# Fitting a helical minibinder to an antibiotic biosynthesis monooxygenase

Our target is an antibiotic biosynthesis monooxygenase from Pseudomonadota: MIHVIAIITAKPGKRAEILKNFKDNVPAVHAEKGCIEYGATVDVEGGPFAKFGPDTFVVVEKWETMEDLKAHGASEHMKAYGAKNKDLVANRAVHVLSPA

Our starting point is a 71-residue minibinder: DEEESSEEESEEEERERKLRLFFELMAKLFAQFEERYREFRANGDGDVEEFRQYARYFIRRMRRIHRSIFQ

The site follows a target helix bearing Lys23, Val26, Pro27, Ala28, His30 and Ala31, through a loop from Glu32 to Cys35, into a strand with Ile36 and Glu37. The target's Glu64 lies in another loop. Two binder helices face this surface, and each round alters the best design so far, the incumbent. Every structure and outcome here is computed, with nothing measured in a laboratory.

## Along the second helix

Round one puts lysine in place of Arg61, which hydrogen-bonds to the target backbone at Ala31 and Glu32, and alanine in place of Ser68, which rests against target Pro27. Binding-wise, the variant is predicted to be improved, and it becomes the incumbent. Lys61 bonds to the backbone of target His30 and Glu32, while Ala68 stays against the proline. Alanine may suit that nonpolar ring, but either substitution could be responsible.

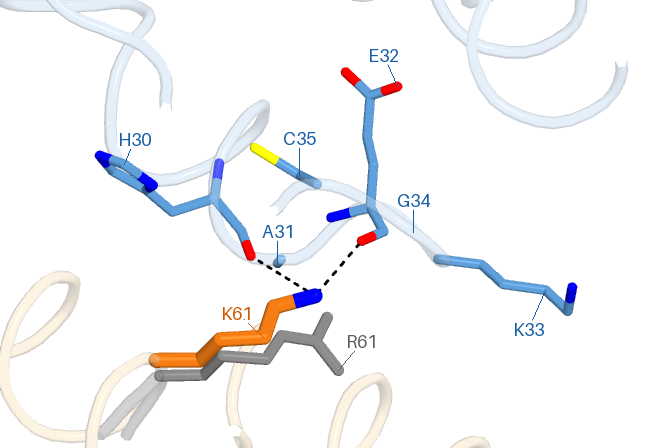
Lysine (orange) in place of Arg61 (gray), with target residues His30 through Cys35 in blue. These views use one predicted model apiece and draw its polar contacts as dashes; the text counts only contacts that most of the models share.

Round two tries alanine in place of Tyr57, which bonds to target Cys35's backbone and touches Ile36, and methionine in place of Ala68, beside target Pro27. The predicted strength of binding persists, and the incumbent stays. Met68 spreads across target Val26, Pro27 and His30, but Ala57 makes no lasting contact, and binder Arg64 loses its links to the strand. Gains and losses may cancel.

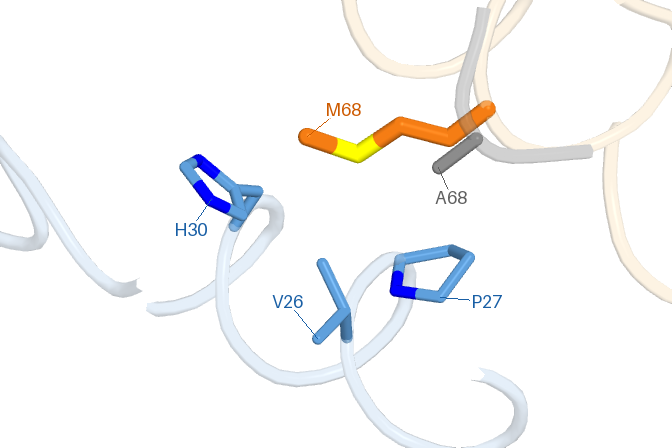
Methionine in place of Ala68, with target Val26, Pro27 and His30.

Round three puts arginine in place of Lys61, the backbone partner of target His30 and Glu32, and asparagine in place of Arg64, which touches target His30, bonds to Ile36's backbone and pairs with Glu37. For modelled binding, the combination is detrimental. Arg61 adds a bond to target Cys35 as binder Tyr57 loses its own. Asn64 keeps only His30, leaving Glu37 to binder Arg60. The rearranged polar network may fit less well.

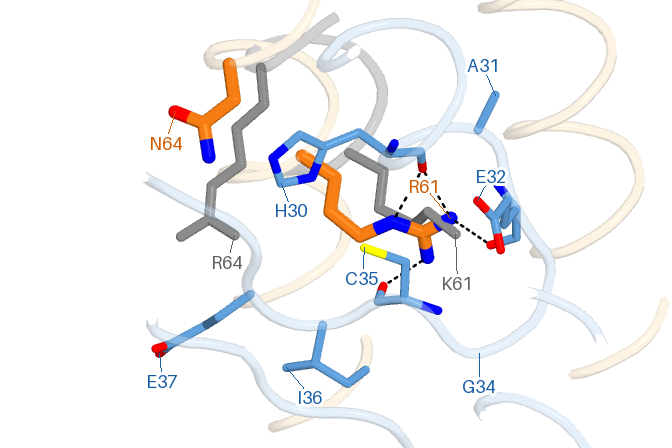
Arginine in place of Lys61 and asparagine in place of Arg64, with target His30, Glu32, Cys35 and Glu37.

Round four brings methionine in place of that same backbone-bonding Lys61, and leucine in place of Ile65, which lies against target His30 and Ala31. Predicted binding is severely impaired, and no reliable pose emerges. Methionine cannot donate lysine's hydrogen bonds, a plausible cause, though leucine's different branching may also matter.

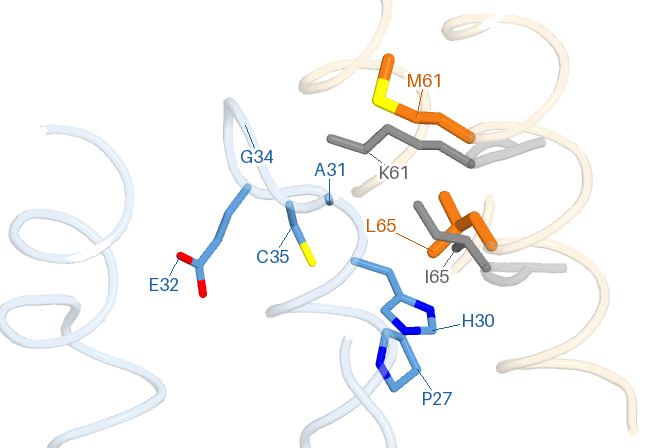
Methionine in place of Lys61 and leucine in place of Ile65, with target His30, Ala31 and Glu32.

## Both helices, around target Pro27 to Ala31

Round five puts lysine in place of Arg36, which forms a salt bridge with target Glu64, and threonine in place of Arg64, the partner of target His30, Ile36 and Glu37. The computed strength of binding grows, and both substitutions are carried forward. Lys36 has no stable partner, and Thr64 touches only target His30. With both salt bridges gone, the contacts do not explain the gain.

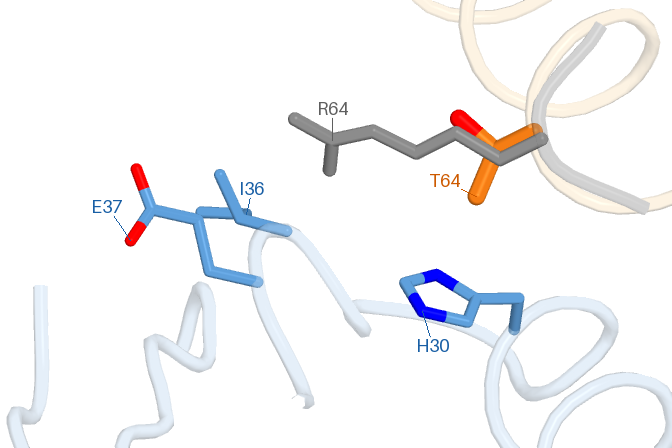
Threonine in place of Arg64, with target His30, Ile36 and Glu37.

Round six works on the first helix: methionine in place of Leu25, which covers target Pro27, Ala28 and Ala31, and arginine in place of Gln32, which bonds to target Ala31's backbone and leans on Lys33. For predicted binding, the pair is strongly detrimental. Both new residues retain those contacts, and others appear, although binder Lys61 loses its bond to target Glu32. That disturbance may contribute, but hardly explains so large a drop.

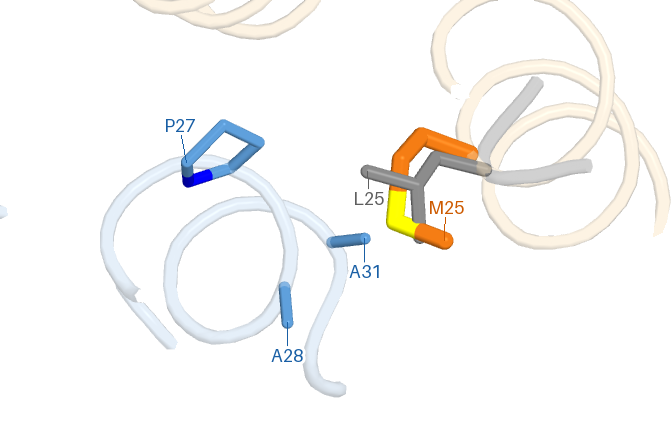
Methionine in place of Leu25, with target Pro27, Ala28 and Ala31.

Round seven makes one substitution, methionine in place of Ile65, over target His30 and Ala31. Binding-wise, this variant is predicted to be greatly impaired. Met65 leaves both residues and only grazes target Pro27. Being hydrophobic is evidently insufficient here, and isoleucine's compact, branched shape probably supplies the fit.

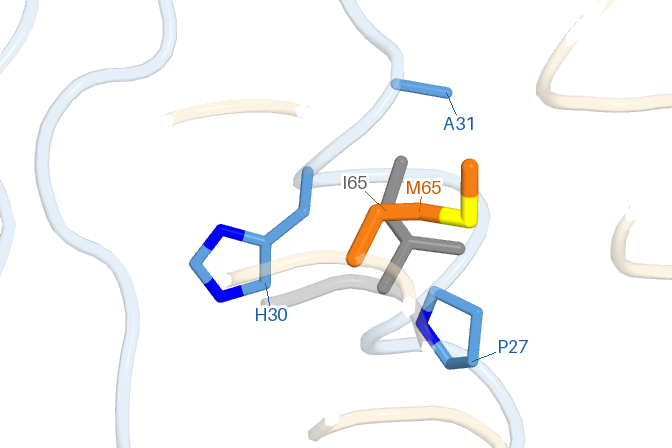
Methionine in place of Ile65, with target Pro27, His30 and Ala31.

Round eight tries histidine in place of Thr64, next to target His30, and phenylalanine in place of Ile69, next to target Pro27. The expected strength of binding shrinks sharply, and the binder cannot be placed with confidence. Either ring might crowd the target helix, but we have no contacts to check.

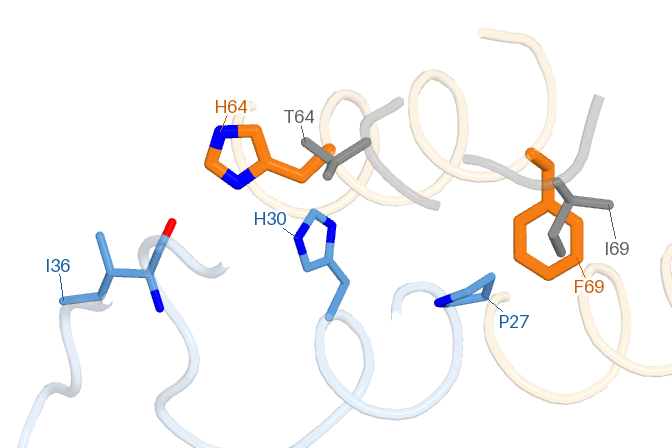
Histidine in place of Thr64 and phenylalanine in place of Ile69, with target Pro27, His30 and Ile36.

## The strand edge and the first helix

Round nine puts isoleucine in place of Lys28, which has no regular target partner, and isoleucine in place of Tyr57, which bonds to target Cys35's backbone. For modelled binding, this is beneficial, giving a new incumbent. Ile28 brushes target Ala31, and Ile57 settles against target Ile36. Binder Lys61, Ile65 and Ala68 also gain contacts along the target helix, so closer nonpolar seating may explain the joint effect.

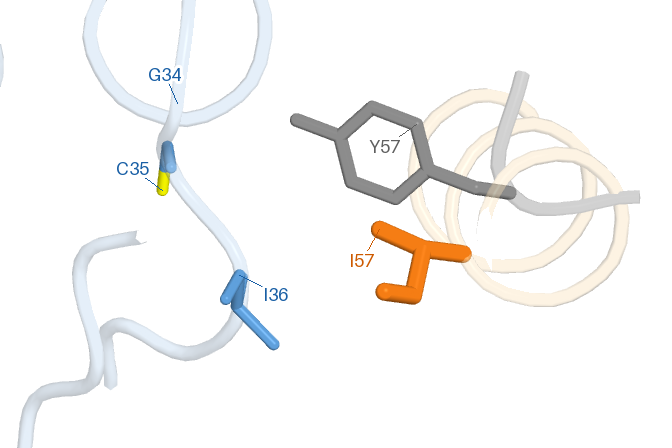
Isoleucine in place of Tyr57, with target Gly34, Cys35 and Ile36.

Round ten brings valine in place of Leu29, which touches target Ala31, and glutamate in place of Arg60, which now bonds to target Ile36's backbone. Predicted binding is heavily impaired. Val29 still reaches Ala31, while Glu60 loses hold of the strand. The missing bond, a negative charge near target Glu37, or valine's shorter reach could each contribute.

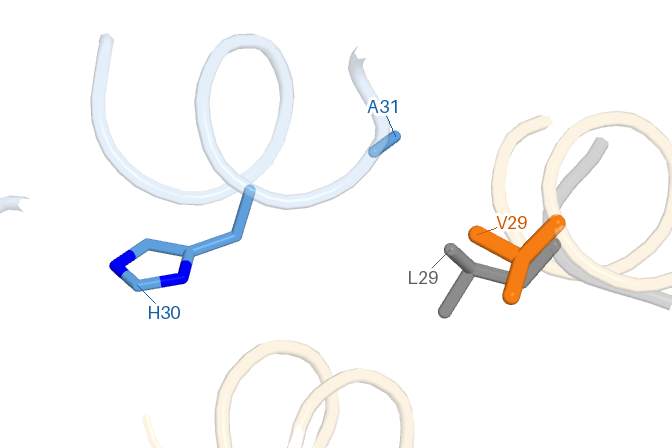
Valine in place of Leu29, with target His30 and Ala31.

Round eleven tries phenylalanine in place of Leu25, now against target Pro27 and Ala31, and valine in place of Arg60, target Ile36's backbone partner. The computed strength of binding shrinks. Phe25 adds target Ala28, but Val60 makes no lasting contact, and binder Gln32 slips off target Lys33. The extra nonpolar contact apparently fails to cover those losses.

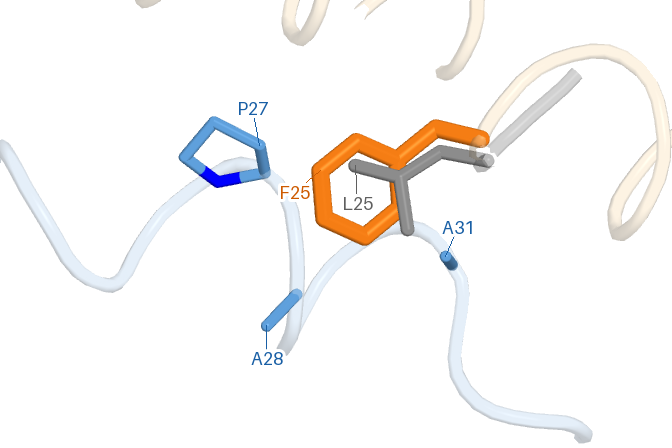
Phenylalanine in place of Leu25, with target Pro27, Ala28 and Ala31.

Round twelve puts arginine in place of Lys36, which only skims target Glu64. For binding to the target, the substitution is predicted to be beneficial, and we keep it. The salt bridge with Glu64 returns, probably because arginine's longer reach and broad charged tip meet the carboxylate more easily. Notice that lysine arrived in a winning pair: such a pair can include a substitution worth undoing.

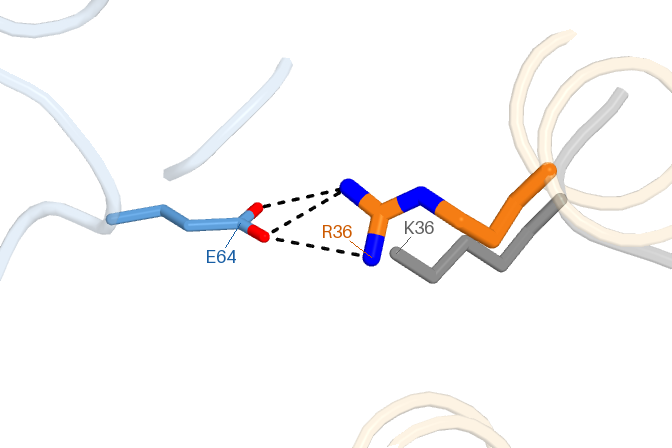
Arginine in place of Lys36, with target Glu64.

## The target loop and the binder's periphery

Round thirteen combines phenylalanine in place of Leu25, over target Pro27 and Ala31, with asparagine in place of Lys61, which now bonds to the target backbone at His30, Glu32 and Cys35. Binding-wise, the modelled variant is severely impaired, with no dependable pose. Phe25 also appeared in round eleven's milder loss, so we may suspect that asparagine is too short for the loop, although it is not tested alone.

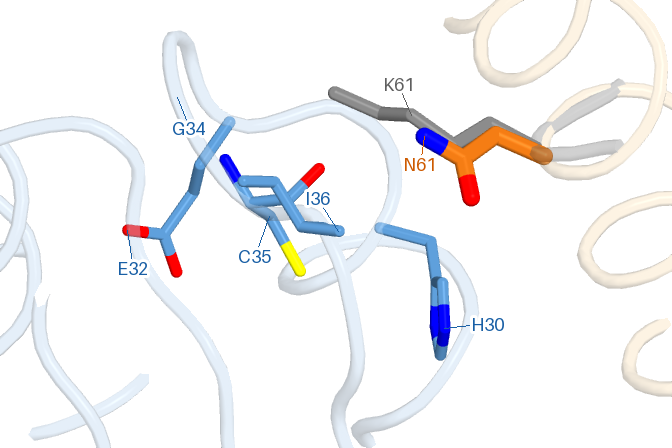
Asparagine in place of Lys61, overlaid on the incumbent's pose, with target His30, Glu32 and Cys35.

Round fourteen tries lysine in place of Arg60, the donor to target Ile36's backbone. The predicted strength of binding persists, so the incumbent keeps arginine. Lys60 instead forms a salt bridge with target Glu37, while binder Ala68 loses target Val26. One polar link to the strand seems to stand in for another.

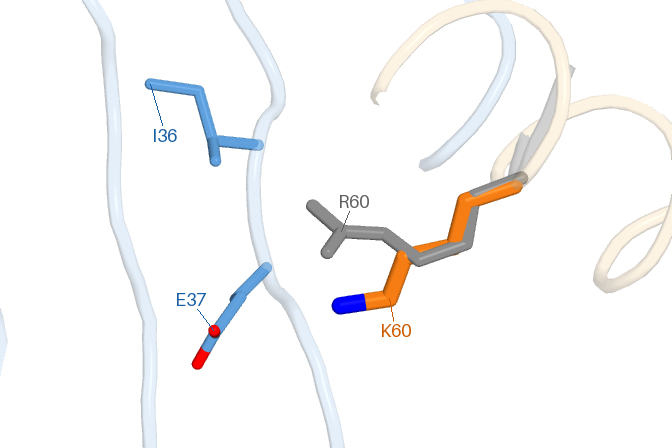
Lysine in place of Arg60, with target Ile36 and Glu37.

Round fifteen puts leucine in place of Glu14 and serine in place of Ala42, first-helix residues with no sustained target contact. For computed binding, the pair is neutral, and neither is kept. The new side chains do not engage the target either, which is presumably why little changes.

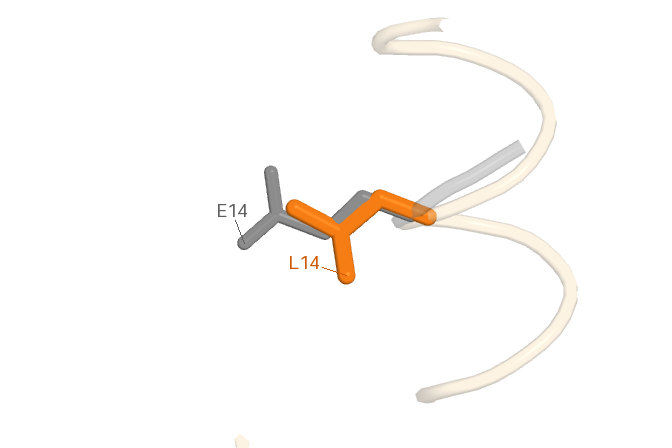
Leucine in place of Glu14, with no target residue near enough to show.

## Across the face of the target helix

Round sixteen brings lysine in place of Leu25, which covers target Pro27 and Ala31, and methionine in place of Gln32, which bonds to target Ala31's backbone and touches Lys33. Binding is predicted to be impaired. Lys25 still covers its patch, and Met32 lies along target Ala31 to Lys33 without the hydrogen bond. Ala31 gains binder Ile28 but loses Ile65. The lost bond, or a charge on a nonpolar surface, may be the cost.

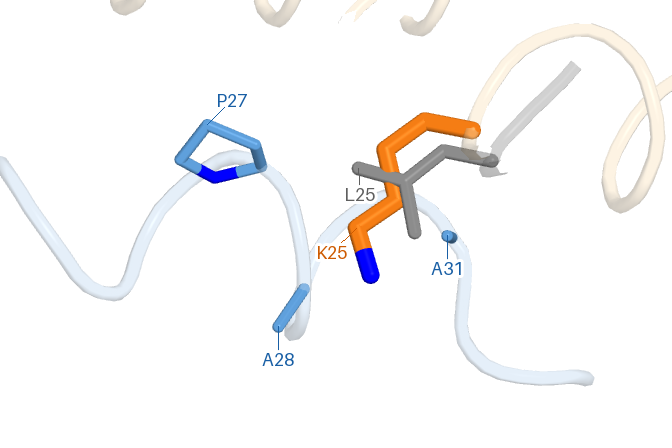
Lysine in place of Leu25, with target Pro27, Ala28 and Ala31.

Round seventeen tries phenylalanine in place of Leu29, against target Ala31, with lysine in place of Arg60, bonded to target Ile36. The expected strength of binding shrinks drastically, and no trustworthy pose remains. Because Lys60 alone was neutral, Phe29 is the likely cause, perhaps too bulky where the helices meet.

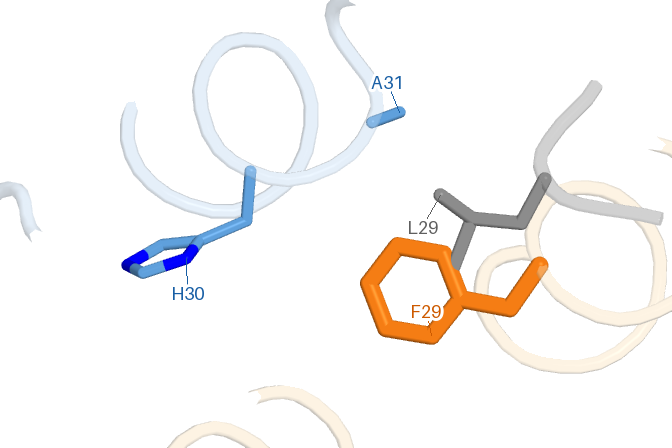
Phenylalanine in place of Leu29, with target His30 and Ala31.

Round eighteen puts tryptophan in place of Thr64, which rests on target His30. For predicted binding, this is detrimental. Trp64 keeps His30 and adds target Glu37, so the contacts alone do not explain the loss. The large ring may be awkward to accommodate.

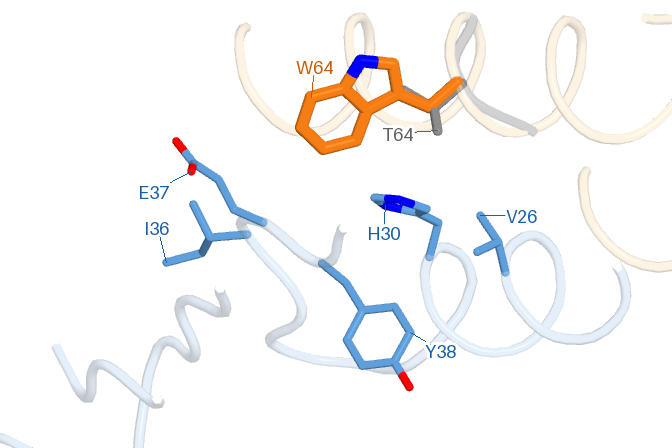
Tryptophan in place of Thr64, with target Val26, His30, Ile36, Glu37 and Tyr38.

Round nineteen brings glutamine in place of Ile57, against target Ile36, and tyrosine in place of Ile69, against target Pro27. Binding-wise, the variant is predicted to be greatly impaired. Both contacts survive, though binder Ala68 loses target Val26. More polar side chains may suit these nonpolar partners poorly, but we cannot divide the blame.

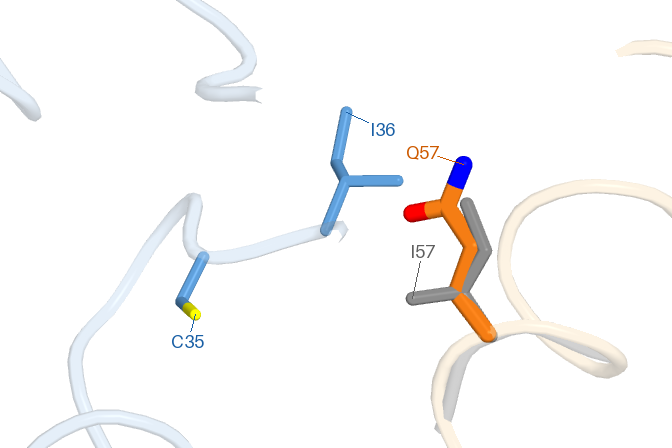
Glutamine in place of Ile57, with target Cys35 and Ile36.

## The whole interface

The best design is the incumbent from round twelve: DEEESSEEESEEEERERKLRLFFELMAILFAQFEERYREFRANGDGDVEEFRQYARIFIRKMRTIHRAIFQ

It differs from the start by Ile28, Ile57, Lys61, Thr64 and Ala68. Its interface is confidently modelled, and its predicted binding is far better than the starting design's.

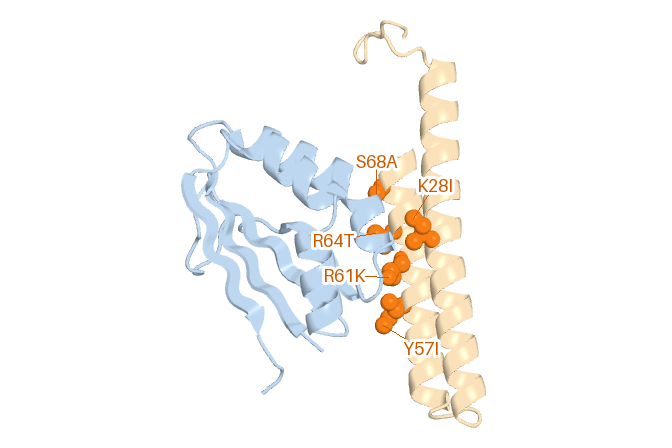
The final complex, with the target pale blue, the binder pale orange and side chains that differ from the start as orange spheres.

So what does this target want? The predictions favor a closely fitted aliphatic surface over its helix, especially Pro27 and Ala31. The binder supplies that with Leu25, Leu29, Ile65 and Ile69, flanked by small Thr64 and Ala68, while Ile57 covers target Ile36. The evidence for a specific shape is most direct at Ile65.

Around that surface, they favor hydrogen-bond donors that reach the target backbone, namely binder Gln32 and Lys61, together with a positive residue at 60 facing the strand and arginine at 36 for target Glu64.

They disfavor methionine at 65, phenylalanine at 29 and tryptophan at 64. Less certainly, since those substitutions came in pairs, they disfavor removing the donors or putting polar groups at 25, 57 and 69. Above all, they seem to reward fit, since touching more target residues often brings no predicted gain.